Student: The target is the UPF0235 protein GL267_00605 from Acidithiobacillus, and its sequence is: MLPPYLRLQGDGLYLRVHVQPGAKADEITGCHGDALKIRLRARAMEGAANTALSAFLCATLHLRNSQITLVQGESARTKVLWIRAASTRTRSQLAEYATPSYPNPVHRKIR
The binder is a nanobody, and its starting sequence is: EVQLVESGGGVVQPGGSLRLSCVASRILISDKIMAWYRQTPGNQRDWLATIADGGFIDYADSVKGRFTVSRDNAKNTVYLQMNSLRPEDTALYYCRDKTNDYWGQGTLVTVSS

Folding the sequences together gives this model.
């Protein structure tokens, strides 16, 4: 069963993301509706955010630049990317972000 | 070898319509991410629209509601229907295969008042 942000097609997949620019770090922070939420240090300028998104995903998922292409959301925060030749490892890694992450209670202070 | 050939440009009055075509050879567009761009002299190419397999279609805000991208896989052709044309739409229009980073040579659209 695939998360709502993944759709397999042929040897690849479509990945729906929600991008939050201007963050302190580049990171995947879990689900945001039917999208994978990704924070990026890059500013909210369309070209910079899209370039940073591709670079971050390539580094995180161990993809070459030629494997990832923006298909929707060029100027929007909700985007869809095509990842061609997505390995079973890549698919499994992406699916794991749908697993709920709960805050660690040790880091929360009693108010 | 791989060729994207745009056609359908021309001179049109404001408010008019044109349909651009982009015929591909040596690749099949059916599994490619195809896009339209335009360029005015001295400026970088501006993205206008993207069409991909799986029903994905996207438009720049400047053309949304006026331009429609479509494709005919049997004819290996991508189209850009341009309605309600304005003088600021005057540009050289390019087709691009974003998957493989191939570009056409462009077709000129002039919207003269």
């Amino acid at each position: 069963m695939l998360p709502p942000y993944l759709r397999l097609q042929g040897d690849g997949l479509y990945l729906r993301v929600h991008v939050q620019p201007g963050a302190k770090a580049d990171e995947i922070t879990g689900c945001h509706g039917d999208a994978l939420k990704i924070r990026l240090r890059a500013r909210a300028m369309e070209g910079a955010a899209n370039t940073a998104l591709s670079a971050f995903l390539c580094a995180t998922l161990h993809l070459r630049n030629s494997q990832i292409t923006l298909v929707q959301g060029e100027s929007a925060r909700t985007k869809v990317l095509w990842i061609r030749a997505a390995s079973t490892r890549t698919r499994s890694q992406l699916a794991e972000y749908a697993t709920p992450s709960y805050p660690n209670p040790v880091h929360r202070k009693i108010r | 070898e791989v060729q994207l050939v745009e056609s359908g440009g021309g001179v049109v009055q404001p408010g008019g319509s044109l349909r651009l075509s982009c015929v591909a050879s040596r690749i099949l567009i059916s599994d490619k991410i195809m896009a339209w761009y335009r360029q005015t002299p001295g400026n970088q190419r501006d993205w206008l629209a993207t069409i991909a397999d799986g029903g994905f279609i996207d438009y720049a805000d400047s053309v949304k509601g006026r331009f429609t991208v479509s494709r005919d896989n049997a004819k290996n052709t991508v189209y850009l229907q341009m309605n309600s044309l304005r003088p600021e739409d005057t540009a050289l229009y390019y087709c691009r295969d974003k998957t493989n980073d191939y570009w056409g040579q462009g077709t000129l659209v002039t919207v003269s008042s």
Where on the target does it sit, and how do the two touch?

Tutor: Numbering simply runs along each chain. The site is mostly strand: the target's R7, Q9, Y14, T69 to Q72, V80, W82 and R84, plus G73 and E74 in a loop. It mixes greasy, aromatic and positively charged surface. In the binder, F56 covers R7, Y14, V71, Q72 and V80, I33 sits against T69, V71 and W82, and D58 and K98 make polar contacts near E74. All structures and binding outcomes discussed here are computational predictions, not laboratory measurements.

Student: Take a double variant first: D to I at position 53 and D to L at position 58, both in CDR2. D53 hydrogen-bonds to the target's Q9, and its backbone bonds to Y14. D58 lies against Q72 and bonds to the backbone of G73 and E74. What happens?

Tutor: The variant is much less likely to bind, by the model, so the start stays the best design so far. No trustworthy pose comes back, so new contacts can't be read. A likely reason is that greasy side chains can't replace the polar bonds of the two aspartates, though the pair doesn't show which loss matters more.

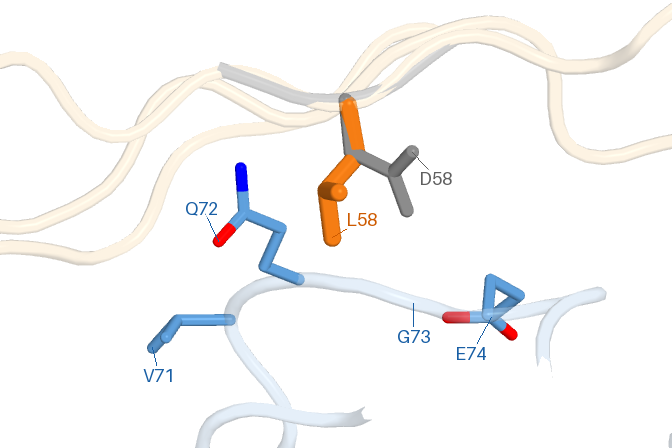
D58L laid onto the earlier design's pose, near the target's V71, Q72, G73 and E74, with the old side chain gray, the new one orange and the target blue. Throughout, dashed lines are the polar contacts of just the one model drawn; a bond that most other predictions lack is treated as absent in the text.

Student: Next, T to M at position 50, alone. T50 is a CDR2 residue resting on the target's V71. Does a longer, greasier side chain help there?

Tutor: It underperforms in silico by a wide margin, and T50 stays. The model can't settle on a pose. Since methionine suits a greasy neighbour like V71, size is the likelier problem: there may be no room for it.

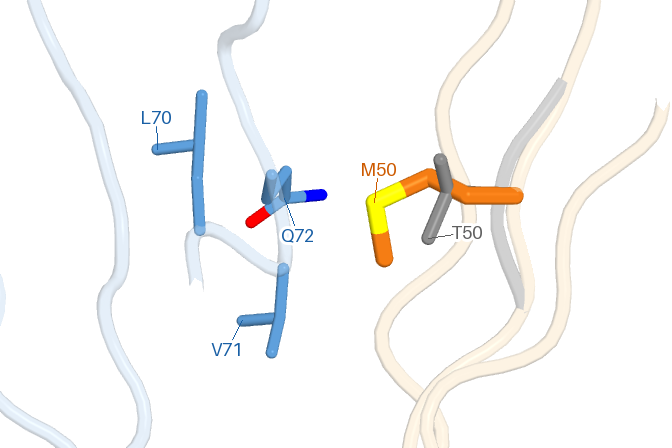
T50M laid onto the earlier design's pose, near the target's L70, V71 and Q72.

Student: What about I to L at position 33 with D to L at position 53? I33, in CDR1, packs against the target's T69, V71 and W82, and D53 has its bonds to Q9 and Y14.

Tutor: Predicted binding is strongly reduced, and neither swap is kept. The placement is again too uncertain to give contacts. Leucine is as greasy as isoleucine but shaped differently, which may spoil a close fit at 33; the loss of polar D53 may matter too. The two can't be separated here.

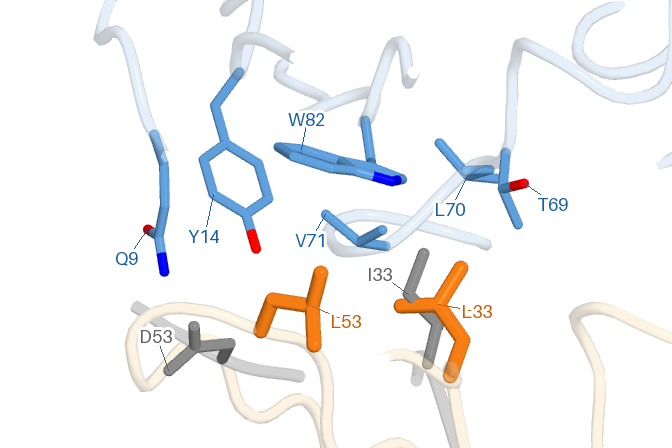
I33L and D53L near the target's Q9, Y14, T69, L70, V71 and W82.

Student: Now K to N at position 32, in CDR1, and T to E at position 99, in CDR3. K32 has no steady contact with the target, and T99 only grazes T69.

Tutor: This variant outperforms the start in silico, so N32 and E99 carry forward in the new best design so far. E99 now hydrogen-bonds to the target's W82, while N32 still touches nothing steadily. D53 loses its bond to Q9. The new polar contact probably helps, but the swaps came together, so the credit can't be assigned for certain.

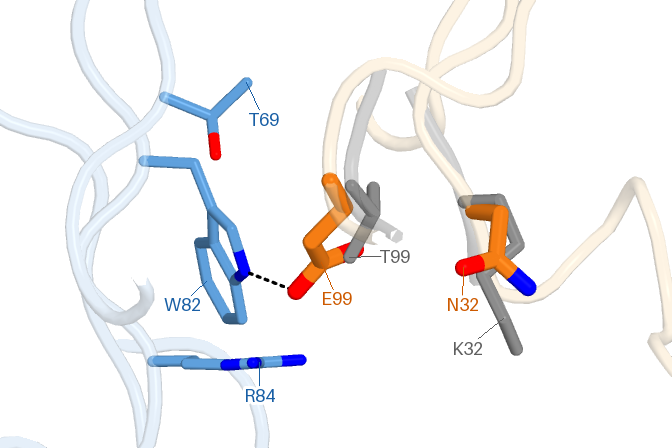
T99E and K32N near the target's T69, W82 and R84.

Student: From there, I to A at position 33 and D to E at position 53. I33 still packs on T69, V71 and W82, while D53 now has only weak contact with Q9 and Y14.

Tutor: The variant is less likely to bind, by the model, and both swaps are dropped. A33 has only faint contact with T69 and V71, and E53 bonds to Y14 through its backbone. E99 trades its bond to W82 for packing on T69, and K98 loses its own packing there. Alanine is probably too small to fill the space isoleucine fills, though E53 could contribute.

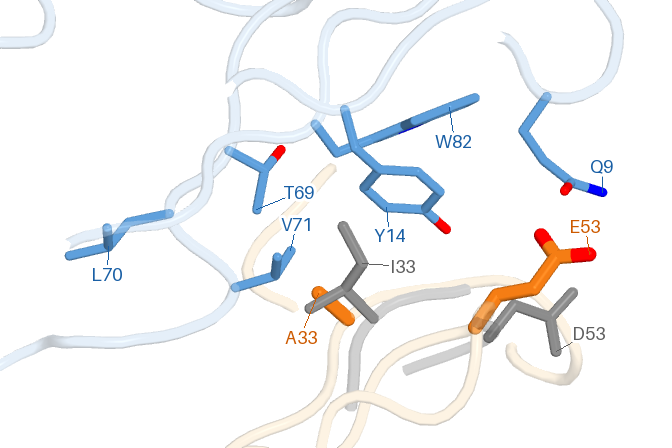
I33A and D53E near the target's Q9, Y14, T69, L70, V71 and W82.

Student: D to E at position 58 keeps the negative charge and adds length. D58 still lies on Q72 and bonds to the backbone of G73 and E74. Is charge enough?

Tutor: Apparently not: predicted binding is greatly reduced, and D58 stays. No dependable pose emerges. This is a single swap, so the effect belongs to position 58. The longer side chain probably doesn't fit where the shorter one does.

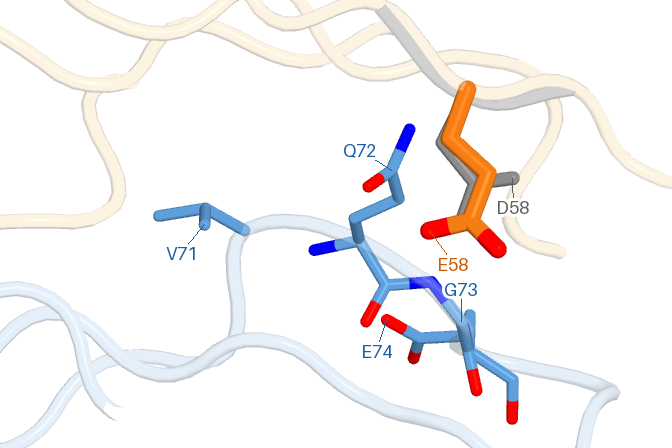
D58E laid onto the earlier design's pose, near the target's V71, Q72, G73 and E74.

Student: Then T to P at position 50 with E to F at position 99. T50 touches V71 lightly, and E99 holds its hydrogen bond to W82.

Tutor: By the model, this variant is far less likely to bind, and the best design so far is unchanged. With no reliable pose, the contacts can't say which swap does the harm. Proline's rigidity may be a poor match for position 50, and phenylalanine can't make glutamate's side-chain hydrogen bond.

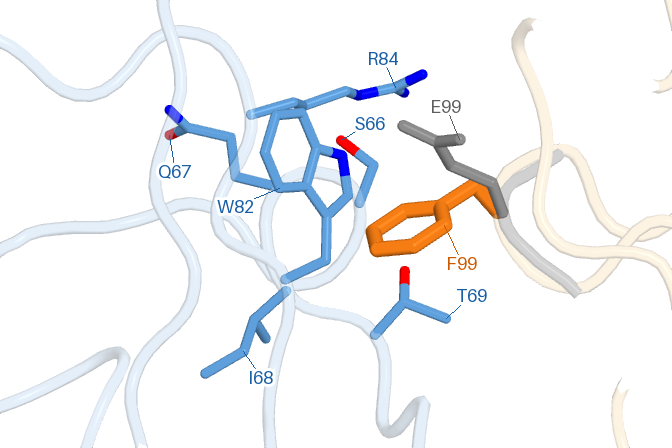
E99F laid onto the earlier design's pose, near the target's S66, Q67, I68, T69, W82 and R84.

Student: F to Y at position 56 with E to D at position 99 looks gentler. F56 packs on R7, Y14, V71, Q72 and V80, and E99 bonds to W82.

Tutor: Even so, the pair underperforms in silico, and badly; both swaps are discarded. The model gives no firm pose. Aspartate is shorter than glutamate and may not reach as well, but tyrosine changes at the same time, so the cause stays open.

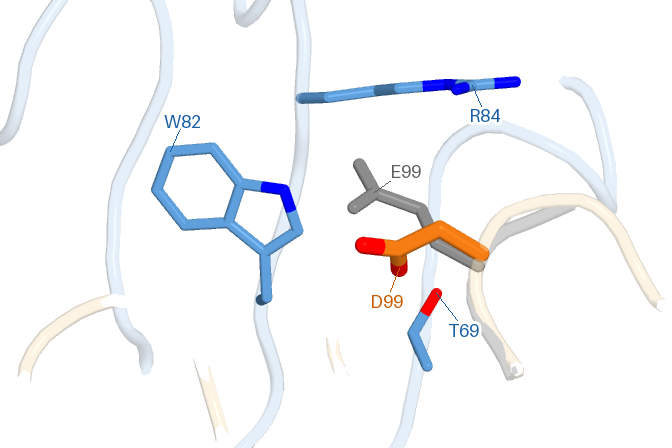
E99D laid onto the earlier design's pose, near the target's T69, W82 and R84.

Student: Let's isolate position 56, then: F to L, losing the ring but staying greasy. F56 has the same five target neighbours as before.

Tutor: Predicted binding is reduced, and F56 stays. L56 keeps Y14 and V71 but loses its packing on R7, Q72 and V80. The smaller side chain, without a flat ring, probably covers too little of the surface.

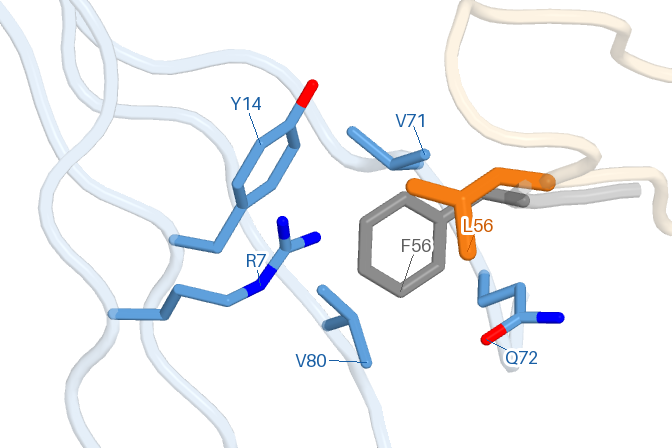
F56L near the target's R7, Y14, V71, Q72 and V80.

Student: Would a longer greasy chain do better? Here is F to M at position 56, again replacing the ring that covers those five residues.

Tutor: The variant is much less likely to bind, by the model, and isn't kept. Its pose is too unsure to read. Methionine has length but no ring, so the aromatic shape seems to matter as well as the greasiness.

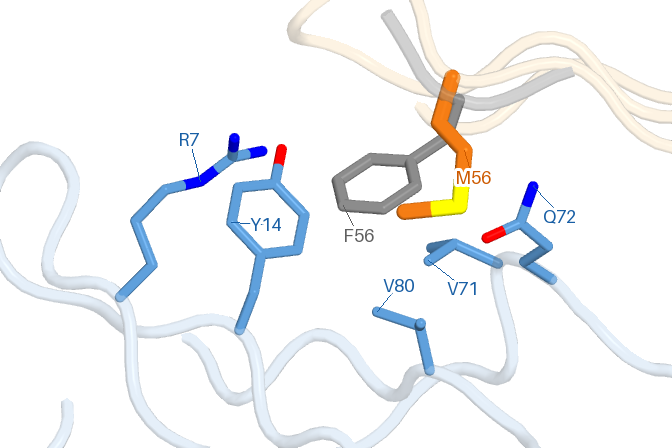
F56M laid onto the earlier design's pose, near the target's R7, Y14, V71, Q72 and V80.

Student: Tyrosine at 56 again, this time with D to P at position 53. D53 has only slight contact with Q9 and Y14, and F56 has its broad packing.

Tutor: This one outperforms the best design so far in silico and replaces it, so P53 and Y56 carry forward. Y56 still packs on Y14, V71, Q72 and V80, and adds a hydrogen bond to R7. P53 bonds to Y14 through its backbone, and the backbone of the binder's D31 gains a bond to R84. Tyrosine probably works by keeping the ring and adding a polar group, but how much is owed to P53 is unknown.

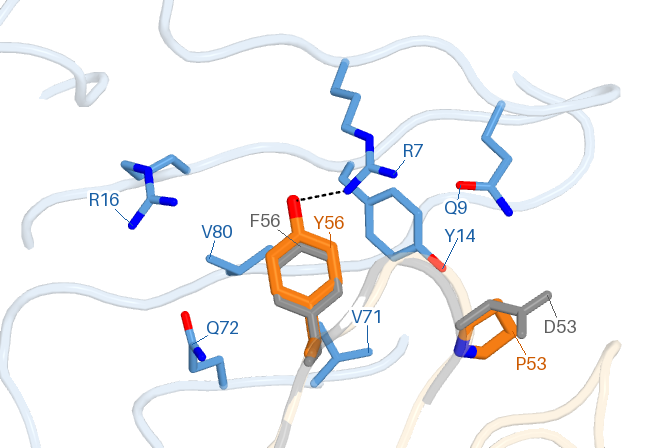
F56Y and D53P near the target's R7, Q9, Y14, R16, V71, Q72 and V80.

Student: Back to CDR3, with E to P at position 99 alone. E99 now hydrogen-bonds to W82, and both packs on R84 and forms a salt bridge with it. Can proline make up for that?

Tutor: Predicted binding is improved, and P99 joins the best design so far. It packs on T69 and W82, and its backbone bonds to R84. Nearby, the binder's N100 gains a hydrogen bond to R84 and P53 packs on Q9, while D31 loses its bond to R84. Packing against aromatic W82 probably makes up for the lost charge.

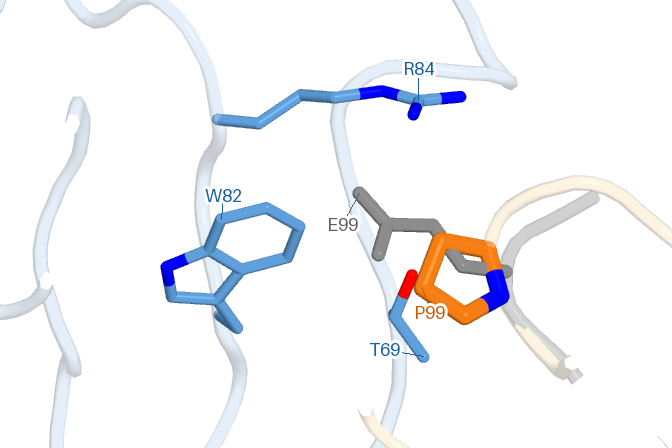
E99P near the target's T69, W82 and R84.

Student: Now Y to R at position 56 and N to S at position 100. Y56 packs on Y14, V71, Q72 and V80, and N100 bonds to R84.

Tutor: The drop is large: the variant is far less likely to bind, by the model, and neither swap survives. It has no credible pose. Arginine gives up the ring and brings positive charge near the target's R7, which likely hurts; the shorter serine may add to it.

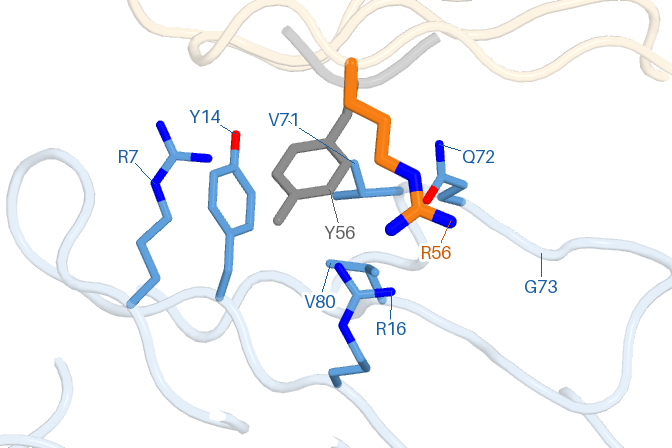
Y56R laid onto the earlier design's pose, near the target's R7, Y14, R16, V71, Q72, G73 and V80.

Student: T to W at position 50 with P to N at position 53? T50 packs on V71. P53 packs on Q9 and bonds to Y14 through its backbone.

Tutor: It falls far short in silico, where it underperforms the best design so far, which stands. The model offers no pose worth reading. Tryptophan is much bulkier than threonine, so crowding at 50 is a fair guess, but N53 can't be cleared.

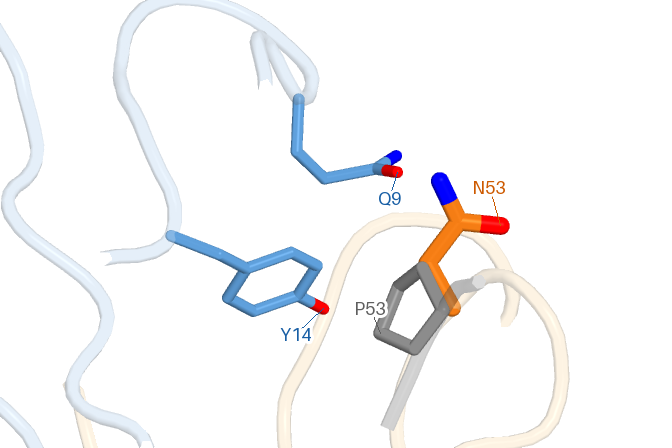
P53N laid onto the earlier design's pose, near the target's Q9 and Y14.

Student: I to E at position 57 and P to H at position 99 come next. I57 bonds to Q72 through its backbone, and P99 packs on T69 and W82 with a backbone bond to R84.

Tutor: Predicted binding is sharply reduced, and both swaps are rejected. Yet E57 keeps the backbone bond to Q72, and H99 packs on W82 and R84 and hydrogen-bonds to R84. T69 loses its packing from position 99, and N100 loses its bond to R84. Those losses look too small to explain so large a drop.

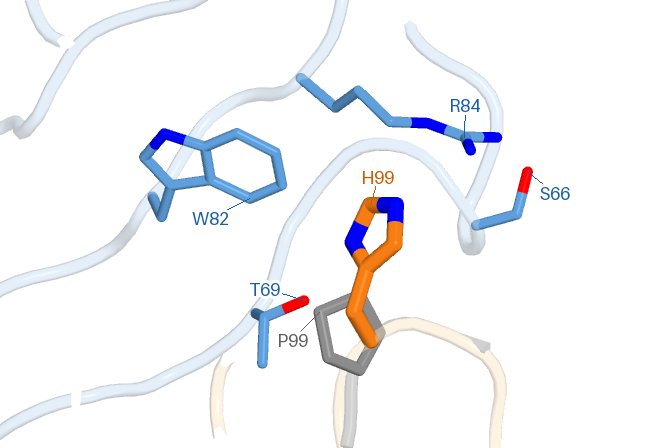
P99H near the target's S66, T69, W82 and R84.

Student: P to L at position 53 with N to Q at position 100? P53 has its contacts with Q9 and Y14, and N100 its bond to R84.

Tutor: The variant is less likely to bind, by the model, and the best design so far holds. L53 keeps the backbone bond to Y14 and packs on W82, and G54 gains a backbone bond to Y14. But Q100 has no steady contact, and P99 loses both its packing on W82 and its bond to R84. The weakened hold on R84 probably outweighs the gains, whichever swap causes it.

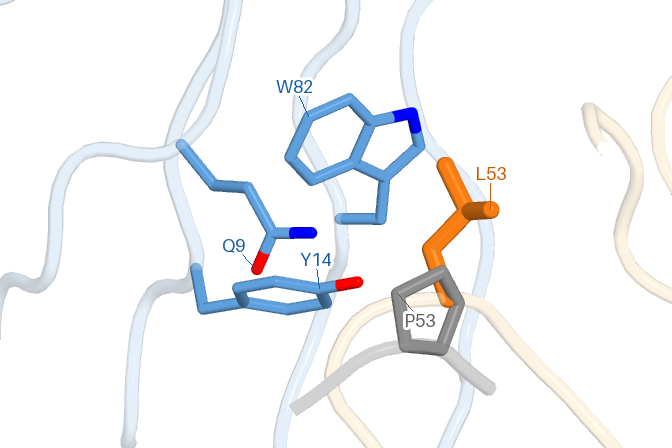
P53L near the target's Q9, Y14 and W82.

Student: And I to Q at position 57 with N to D at position 100? I57 has its backbone bond to Q72, and N100 its hydrogen bond to R84.

Tutor: Predicted binding is essentially unchanged, so the swaps aren't carried forward. Q57 keeps the backbone bond, and D100 forms a salt bridge with R84. One polar contact with R84 seems to stand in for the other.

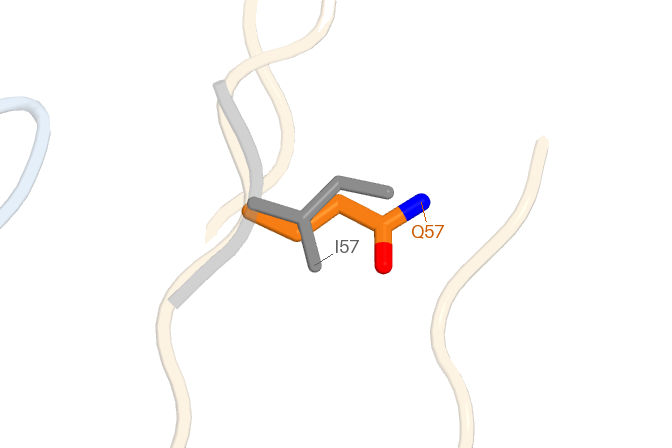
I57Q, with no target residue close enough to be drawn.

Student: So which design ends up best?

Tutor: The one with N32, P53, Y56 and P99, which the model ranks far above the start, with a confident predicted interface. Its sequence is: EVQLVESGGGVVQPGGSLRLSCVASRILISDNIMAWYRQTPGNQRDWLATIAPGGYIDYADSVKGRFTVSRDNAKNTVYLQMNSLRPEDTALYYCRDKPNDYWGQGTLVTVSS

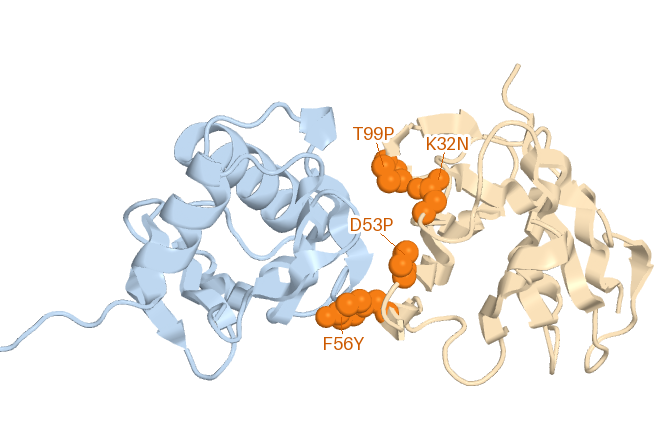
The whole final complex, target pale blue and binder pale orange, with the side chains that differ from the start as orange spheres.

Student: What does this target want from a binder, then?

Tutor: The predictions favor an aromatic ring at position 56, over Y14, V71, Q72 and V80. Phenylalanine and tyrosine both serve, while leucine and methionine lose out on their own, and arginine fails alongside another swap. Position 58 wants aspartate, for the backbone of G73 and E74; even glutamate fails there. Position 50 favors small threonine against V71: methionine fails alone, and proline and tryptophan fail in pairs. At 33, isoleucine looks best against T69, V71 and W82, though leucine and alanine were only tried with changes at 53.

Position 53 suits proline in the final setting, but every change there came with another. Position 99 can meet W82 and R84 in more than one way: glutamate works, and proline, tested alone, works better. At 100, a side chain that bonds to R84 seems useful, whether asparagine or aspartate. K98 was never varied, but its contacts with T69, L70 and E74 make it a sensible one to keep. What to avoid, by these predictions, is bulk at 50, a lost ring at 56, and any substitute yet tried for D58.